Single-residue changes to a minibinder designed against a beta-lactamase

The target is the beta-lactamase of Campylobacter mucosalis, possibly a single domain of it.

Target sequence: MRKVLLFFSCCSLAFCMASNDGVGVIASEPILDGEYAKSAKIFEESCKKGSKMNCYNLAKFYEQGRGVIKNEDMAKKLYQKSCDMGLGLSCTALGRLNESDEKASLRFFEDGCKKDDDDGCMAAARIYSKNLDTKKAKALFEKACSYGNEKGCKAAQEL

Starting binder sequence: MSELEKLHEAAKELAEVFKGLELEDYNDETHEEIQKAEDAIQAMVEVIKNEGITEDELQEIYMNLLKEVDPDIASQLFGVILVRLKESQ

Predicted complex (target, then binder):
């Protein structure tokens, strides 16, 4: 991970840094965080302007600590903002971040499913299936199937 | 439409390169592969600028990419593309 980003930074920075080292060979540098930090600032600016997609991207960066200090609470806030804007991917991400509270997780996955995220449908269906609510599980697998999720089609047929 | 499809396929190929490089240490082989990836990124940026690809069209490509490749790699790639676009004005 860091090695790939170091290489991209070094390819850009090797042009700037070749003056004293003689061969353009790039040493390990913390410049990789600078590239992610630039991306995070763009995502933040765009998120403030109402981009649900870039609120999601900024949330992922906070979740992973890319270009920002890792912060799950900030990630959840940004995913929630994006989910409220209608991005089902962000609702589904909240479901995954709240797995310790199955009822909350299920609500988020169902919201993702309602907002056209087939992965949200699949995740909600798996919870209902585990809890032996076969009727709800089948309906949600069928909804994932209708969004093009073939695993959902197969799972619905098997119930 | 044709240019959007070409950008989409280029983005998928580049995401697979990022994934492969993520698992490898720096050496002469990875150095050459990184240079090819950097060249591909720059080529994509030039196409986006010269063909007048809209922000909405770019977001559509990215939405599809998120379903086709590792979302973490997709987000990294998208961030790099946006930085390069901003810096190139």
């Amino acid at each position: 991970m860091r090695k790939v980003l170091l290489f991209f930074s070094c390819c850009s920075l090797a042009f700037c840094m070749a003056s004293n080292d003689g061969v353009g060979v790039i040493a390990s540098e913390p410049i990789l965080d600078g590239e992610y930090a630039k991306s995070a600032k763009i995502f933040e600016e765009s998120c403030k302007k109402g981009s649900k997609m870039n609120c999601y991207n900024l949330a992922k960066f906070y979740e992973q600590g890319r270009g920002v200090i890792k912060n799950e609470d900030m990630a959840k806030k940004l995913y929630q903002k994006s989910c409220d804007m209608g991005l089902g991917l962000s609702c589904t991400a909240l479901g995954r971040l709240n797995e310790s509270d199955e009822k909350a997780s299920l609500r988020f996955f169902e919201d993702g499913c309602k907002k056209d995220d087939d992965d949200g449908c699949m995740a909600a269906a798996r919870i209902y299936s585990k809890n032996l609510d076969t009727k709800k599980a089948k309906a949600l697998f069928e909804k994932a199937c209708s969004y093009g999720n073939e695993k959902g089609c197969k799972a619905a047929q098997e119930l | 439409m044709s240019e959007l499809e070409k950008l989409h396929e280029a983005a998928k190929e580049l995401a697979e390169v990022f994934k492969g490089l993520e698992l490898e240490d720096y050496n002469d082989e990875t150095h050459e592969e990184i240079q090819k990836a950097e060249d591909a990124i720059q080529a994509m940026v030039e196409v986006i600028k010269n063909e007048g690809i809209t922000e909405d069209e770019l977001q559509e490509i990215y939405m599809n990419l998120l379903k086709e490749v590792d979302p973490d790699i997709a987000s990294q790639l998208f961030g790099v593309i946006l930085v390069r676009l901003k810096e190139s004005q």

All structures and effects described here are unverified predictions from a structural model.

The first mutant carries Ala37Val in the binder's second helix, where alanine rests against target Phe8. This variant is predicted to bind the target better, and it becomes the parent sequence. Valine contacts target Ile31 as the binder repositions: binder Phe18 trades target Phe8 for Leu32, and contacts with target Val4 and Phe7 are lost. The larger nonpolar side chain may favor sitting against the hydrophobic Ile31–Leu32 pair.

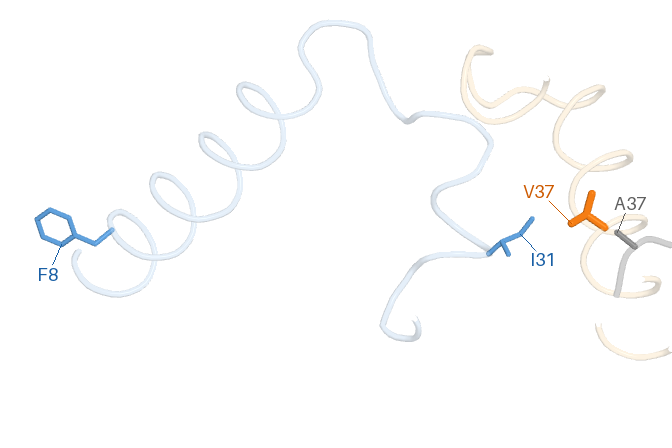
Ala37Val with target Phe8 and Ile31, showing the old side chain in gray, the new one in orange and target residues in blue. Here and below, any dashes link polar atoms that lie close in one sampled model; a bond that most other predictions lack is treated as absent in the text.

Glu22Asp shortens a first-helix residue that forms a salt bridge with target Arg66. In the model this mutant looks like a wash, and the parent sequence stays. The binder shifts and aspartate finds no steady partner, suggesting that the bridge is dispensable.

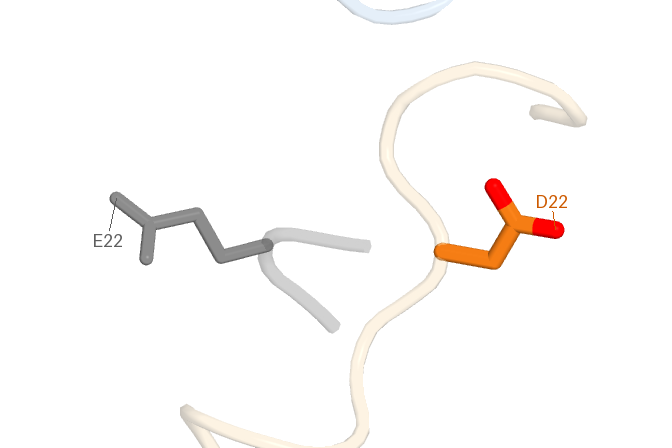
Glu22Asp, with the old binder laid onto the new pose and no target residue near enough to draw.

Glu22Trp replaces the same partner of target Arg66 with an aromatic residue. The change probably leaves the binder holding less tightly, and it is dropped. Tryptophan lies against Arg66 without pairing with its charge. Since aspartate also gives up the bridge, the cost may come from bulk or from losing the negative charge altogether.

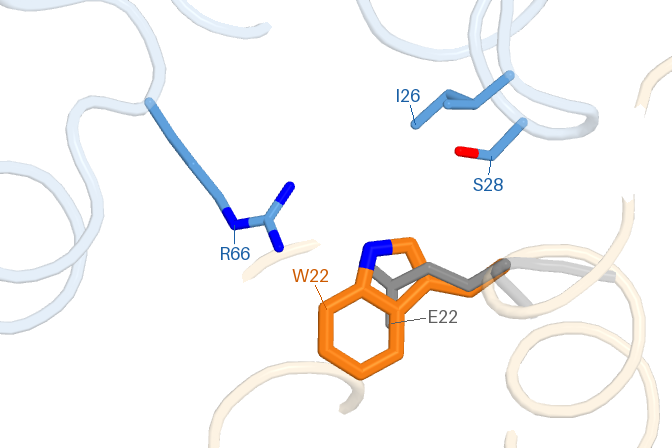
Glu22Trp with target Ile26, Ser28 and Arg66.

Asp72Gln alters a fourth-helix residue that forms a salt bridge with target Lys60. The variant is predicted to bind worse and is set aside. Glutamine touches target Gln64, while binder Gln76 and Val80 reach target Phe61 and Tyr36 in a shifted pose. These gains apparently cannot replace the charge pair.

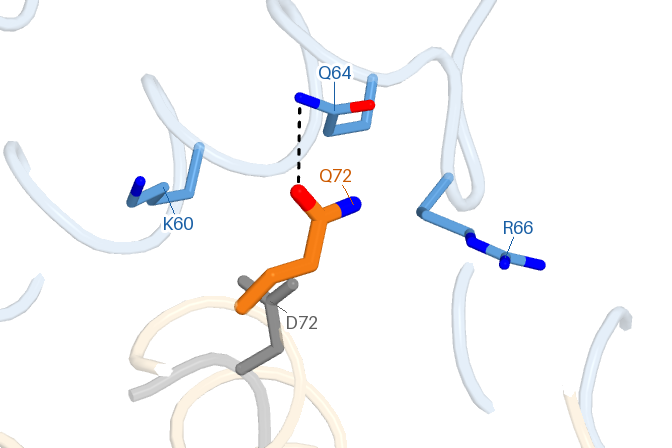
Asp72Gln with target Lys60, Gln64 and Arg66.

Phe78Trp enlarges a fourth-helix ring that sits against target Phe43. The mutant looks computationally equivalent to the parent sequence, which is retained. Tryptophan has no lasting target contact, and binder Ser75 loses its hydrogen bond to target Asn57. New contacts from binder Met63 and Leu82 to target Leu89 and Phe43 may compensate.

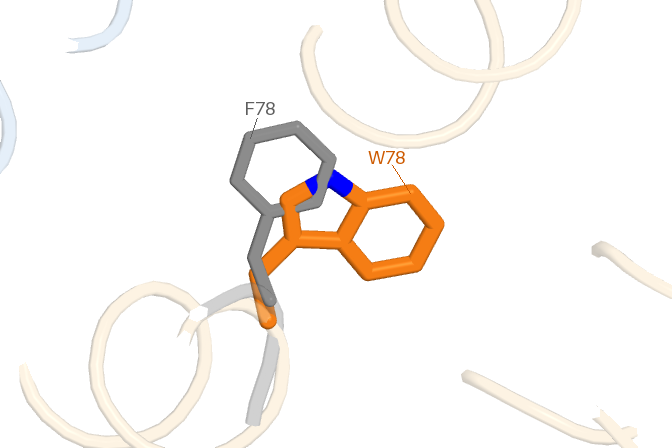
Phe78Trp, with the old binder laid onto the new pose and no target residue within drawing range.

Gln76Leu changes a fourth-helix residue that hydrogen-bonds to target Tyr36 and touches both it and Arg66. The change is expected to tighten binding, and it joins Val37 in the parent sequence. Leucine nestles against target Leu32, Glu35 and Tyr36, whose nonpolar surfaces plausibly suit it better than an amide. The binder also resettles: its Glu24 makes a backbone hydrogen bond with target Ile31, and its Asp25 meets target Ser28 and Glu29. These loop contacts may contribute, although binder Leu66, Phe78 and Gly79 each lose a contact.

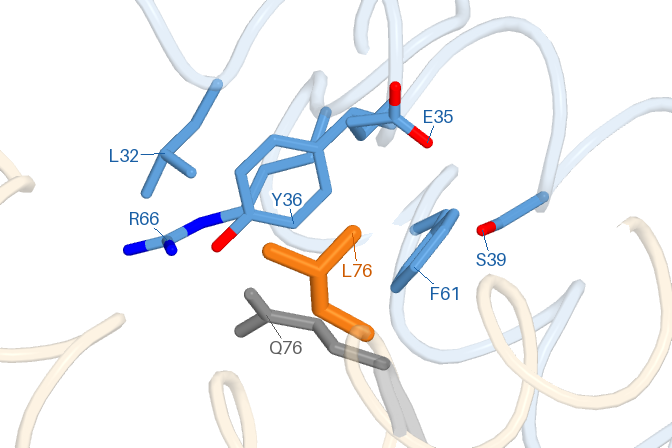
Gln76Leu with target Leu32, Glu35, Tyr36, Ser39, Phe61 and Arg66.

Arg84Lys modifies a fourth-helix residue that pairs with target Glu35 while lying near the like charge of target Lys38. Predicted binding is worse for this variant, so arginine stays. In the altered pose, lysine only grazes target Phe7 and Phe8. Keeping the positive charge is thus not enough to keep the salt bridge.

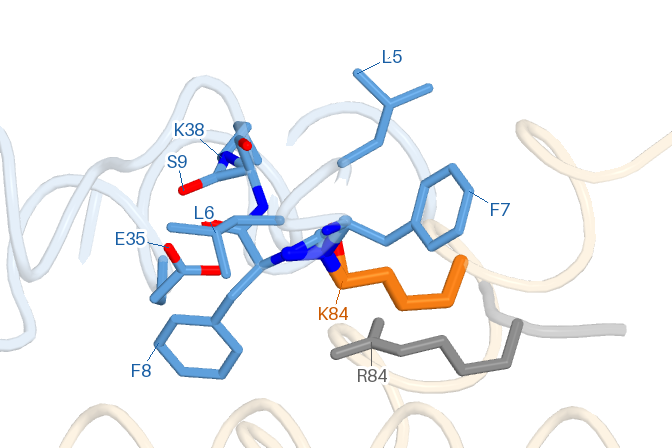
Arg84Lys with target residues including Phe7, Phe8, Glu35 and Lys38.

Ser75Val removes a fourth-helix hydroxyl that hydrogen-bonds to target Asn57 and Lys60. The modelled mutant is about level with the parent sequence and is not adopted. Valine contacts target Phe43, Asn57 and Phe61, while the binder moves and loses its Glu24 and Asp25 loop contacts. Nonpolar packing seems to offset the lost polar interactions.

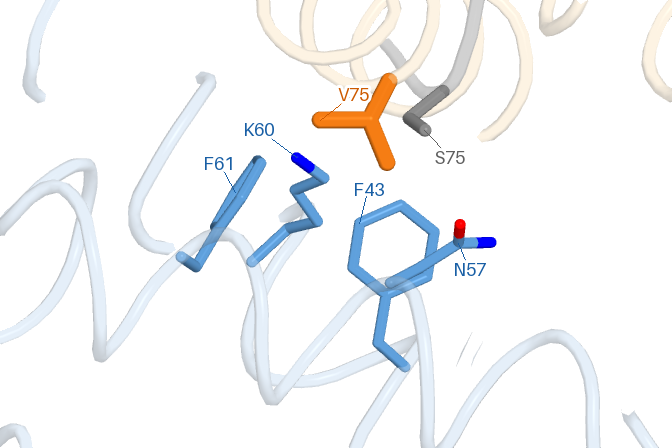
Ser75Val with target Phe43, Asn57, Lys60 and Phe61.

Leu21Met changes a first-helix residue lying against target Val4 and Ile31. It is predicted to leave the binder attached far less tightly, and it is rejected. Methionine touches target Lys3 instead, and the shifted binder loses the same loop contacts. Branched leucine may fit the hydrophobic patch better than a flexible, unbranched chain.

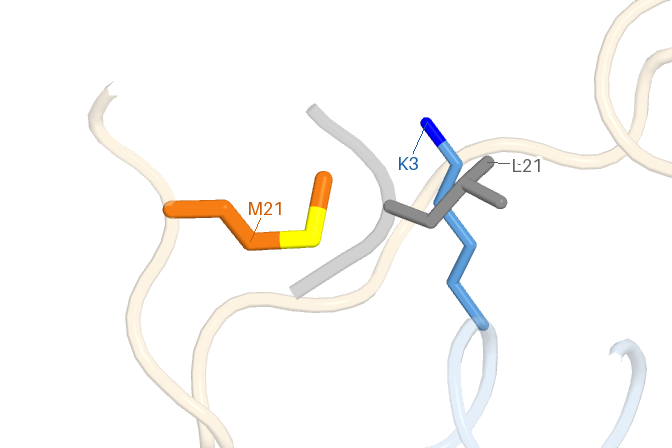
Leu21Met with target Lys3, the old binder laid onto the new pose.

Pro71Ser affects a fourth-helix residue whose backbone hydrogen-bonds to target Lys60. This variant is computed to bind far worse, and proline is kept. Serine still bonds to Lys60, but the pose changes and the loop contacts again disappear. Valine at position 75 loses those without penalty, so the contacts explain little; proline's rigidity may help position the helix.

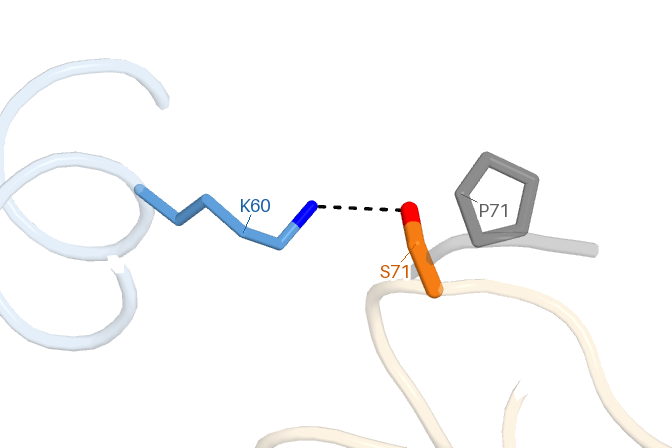
Pro71Ser with target Lys60.

Glu16Arg reverses the charge of a first-helix residue with no steady target contact. The mutant looks neutral in the prediction and is not carried forward. Although the pose moves, arginine finds no partner either, consistent with a position outside the interface.

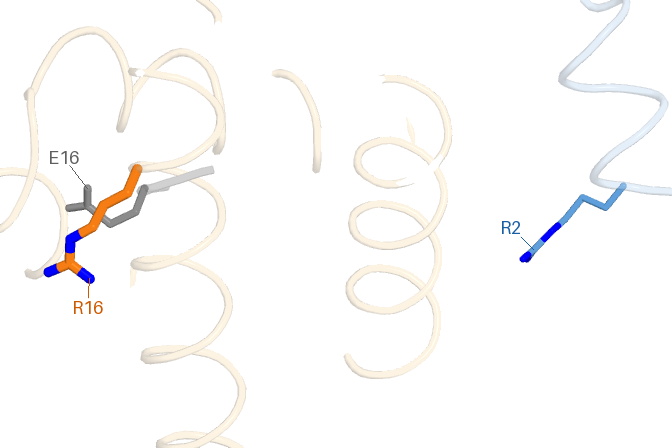
Glu16Arg with target Arg2.

Arg84His revisits the binder residue that bridges to target Glu35 near Lys38. Binding is expected to remain about as tight, and the parent sequence is unchanged. Histidine makes no stable target contact in the shifted pose. The bridge therefore appears optional, and its loss alone cannot explain the lysine result.

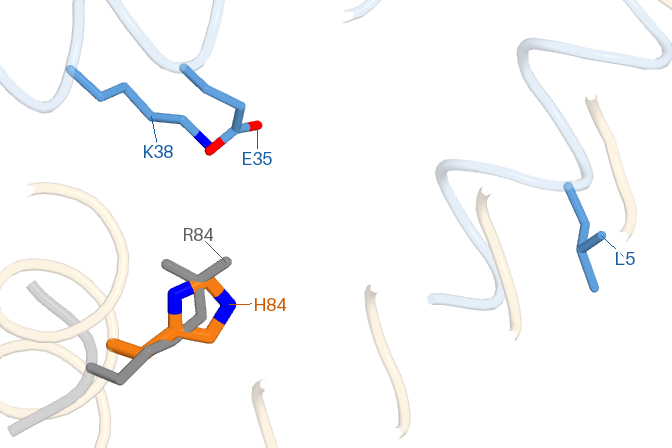
Arg84His with target Leu5, Glu35 and Lys38.

Ser75Trp places a large ring where serine bonds to target Asn57 and Lys60. The variant is predicted to bind far worse and is discarded. The model cannot place this binder reliably, so its contacts are unknown. Given that valine is tolerated, tryptophan is probably too large for the site.

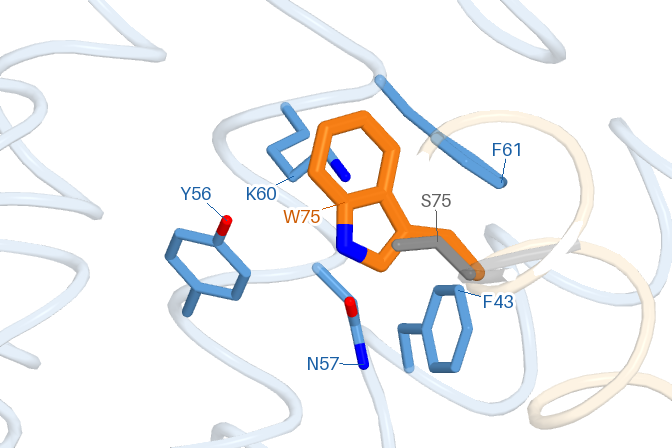
Ser75Trp laid onto the earlier design's pose, with target Phe43, Tyr56, Asn57, Lys60 and Phe61.

Glu22Leu substitutes a nonpolar residue for the glutamate paired with target Arg66. In the model this mutant is a large step backward, and glutamate remains. Leucine contacts target Met17, binder Ile34 and Glu38 move onto target Ala14 and Leu13, and the loop contacts are lost. Together with the aspartate and tryptophan results, this suggests that position 22 prefers an acidic residue to a hydrophobic one, even without a steady bridge.

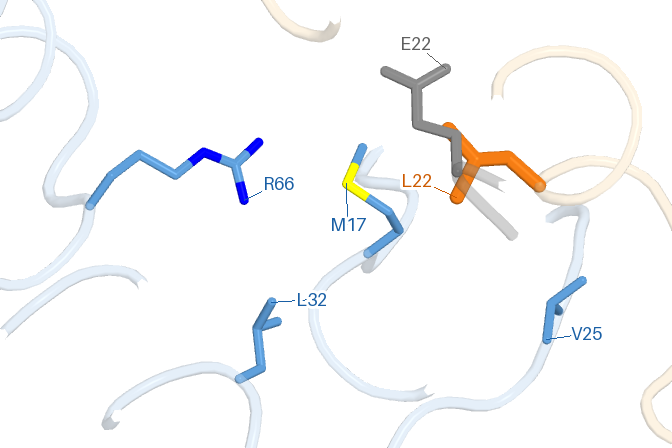
Glu22Leu with target Met17, Val25, Leu32 and Arg66.

Val83Leu lengthens a fourth-helix side chain that sits against target Lys38 and Ile42. The change likely loosens the modelled binding and is not retained. Leucine keeps both neighbors, but binder Asp72, Val80 and Lys86 lose their contacts with target Lys60, Ser39 and Ile42, respectively. The extra bulk may push the helix out of place.

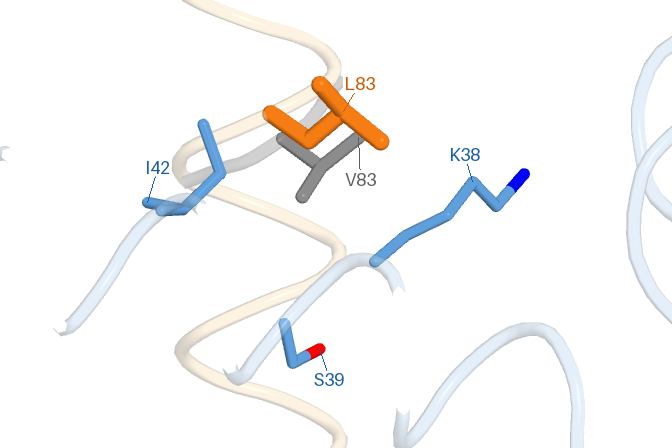
Val83Leu with target Lys38, Ser39 and Ile42.

Ile41Leu exchanges a second-helix residue that has no consistent target partner. The variant is predicted to bind about the same, so the parent sequence stands. The pose shifts, but leucine likewise stays clear of the target, which probably explains the indifference.

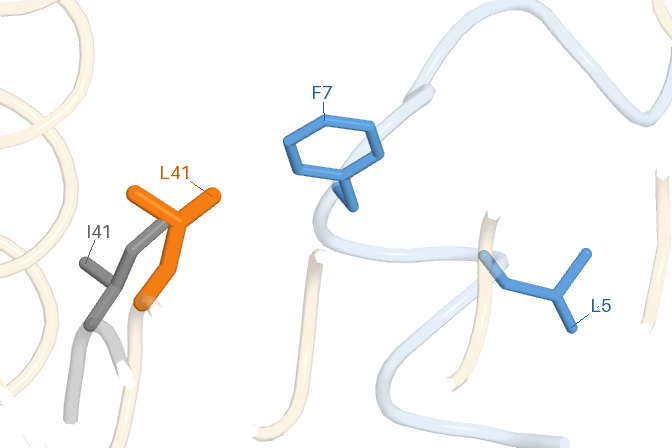
Ile41Leu with target Leu5 and Phe7.

Ser75Ala trims away the hydroxyl that bonds to target Asn57 and Lys60. The mutant looks like an even trade in the model, and serine stays. Alanine touches target Phe61. As the binder shifts, its Val37 and Glu38 gain contacts near the target's N-terminus, while its Pro71 and Arg84 lose their bonds to target Lys60 and Glu35. Small size appears to matter more at position 75 than hydrogen bonding.

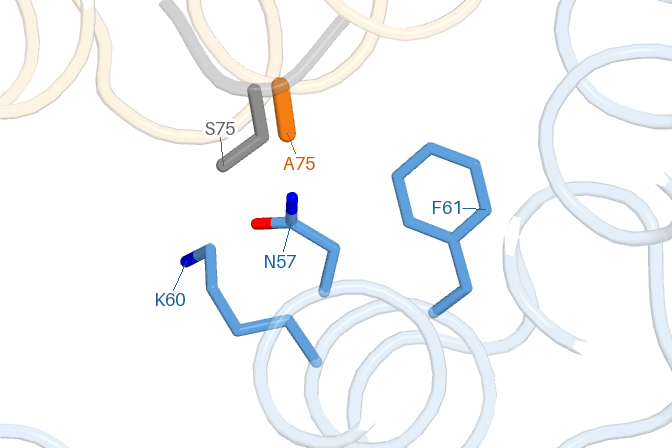
Ser75Ala with target Asn57, Lys60 and Phe61.

Lys86Trp replaces a fourth-helix residue that lies along target Ile42 and forms a salt bridge with target Glu45. It is expected to leave the binder holding far less tightly, and lysine is kept. Tryptophan still touches Ile42 but cannot pair with Glu45, and binder Pro71 and Ser75 lose their hydrogen bonds to target Lys60. Both the missing charge and the displaced helix may contribute.

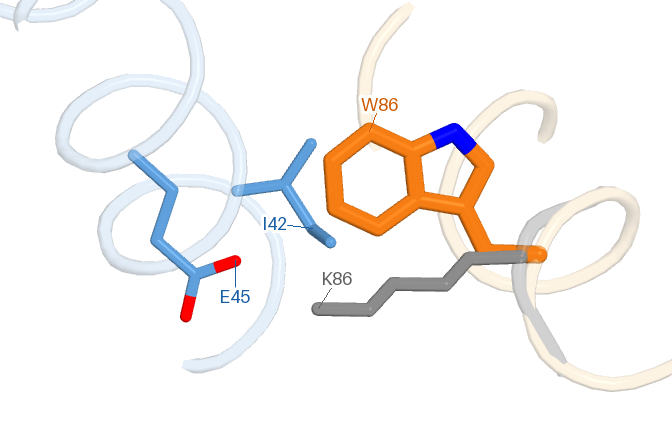
Lys86Trp with target Ile42 and Glu45.

The best design overall combines Ala37Val and Gln76Leu. It is predicted to bind far better than the starting design, through a confidently modelled interface.

Final binder sequence: MSELEKLHEAAKELAEVFKGLELEDYNDETHEEIQKVEDAIQAMVEVIKNEGITEDELQEIYMNLLKEVDPDIASLLFGVILVRLKESQ

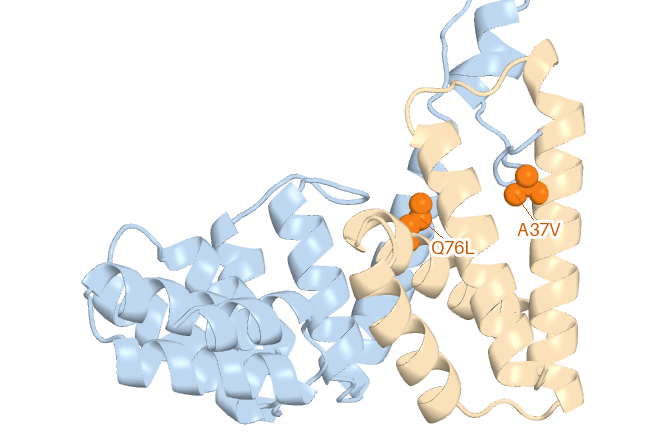
The final complex, with the target in pale blue, the binder in pale orange and the changed side chains as orange spheres.

The predictions favor a binder whose fourth helix carries much of the interface, with nonpolar contacts in the middle and complementary charges toward the ends. They favor leucine at binder position 76 against target Leu32, Glu35 and Tyr36, and compact valine at 83 against target Lys38 and Ile42. Binder Asp72 and Lys86 supply the charges for target Lys60 and Glu45, while position 71 favors proline and position 75 a small side chain, polar or not. Elsewhere, the model favors binder Leu21 against target Val4 and Ile31, an acidic residue at 22 near target Arg66, and valine over alanine at 37, although Val37 has no steady target contact in the final pose. Binder Tyr62, Met63 and Lys67 meet target Asn57, Met53 and Asp118, respectively, but remain untested.

Binder positions 16, 41 and 78 tolerate the substitutions tried, and 84 accepts histidine. The changes predicted to weaken binding, and so to be avoided, are added bulk at 83, tryptophan at 75 or 86, hydrophobic residues at 22, glutamine at 72, serine at 71, methionine at 21 and lysine at 84.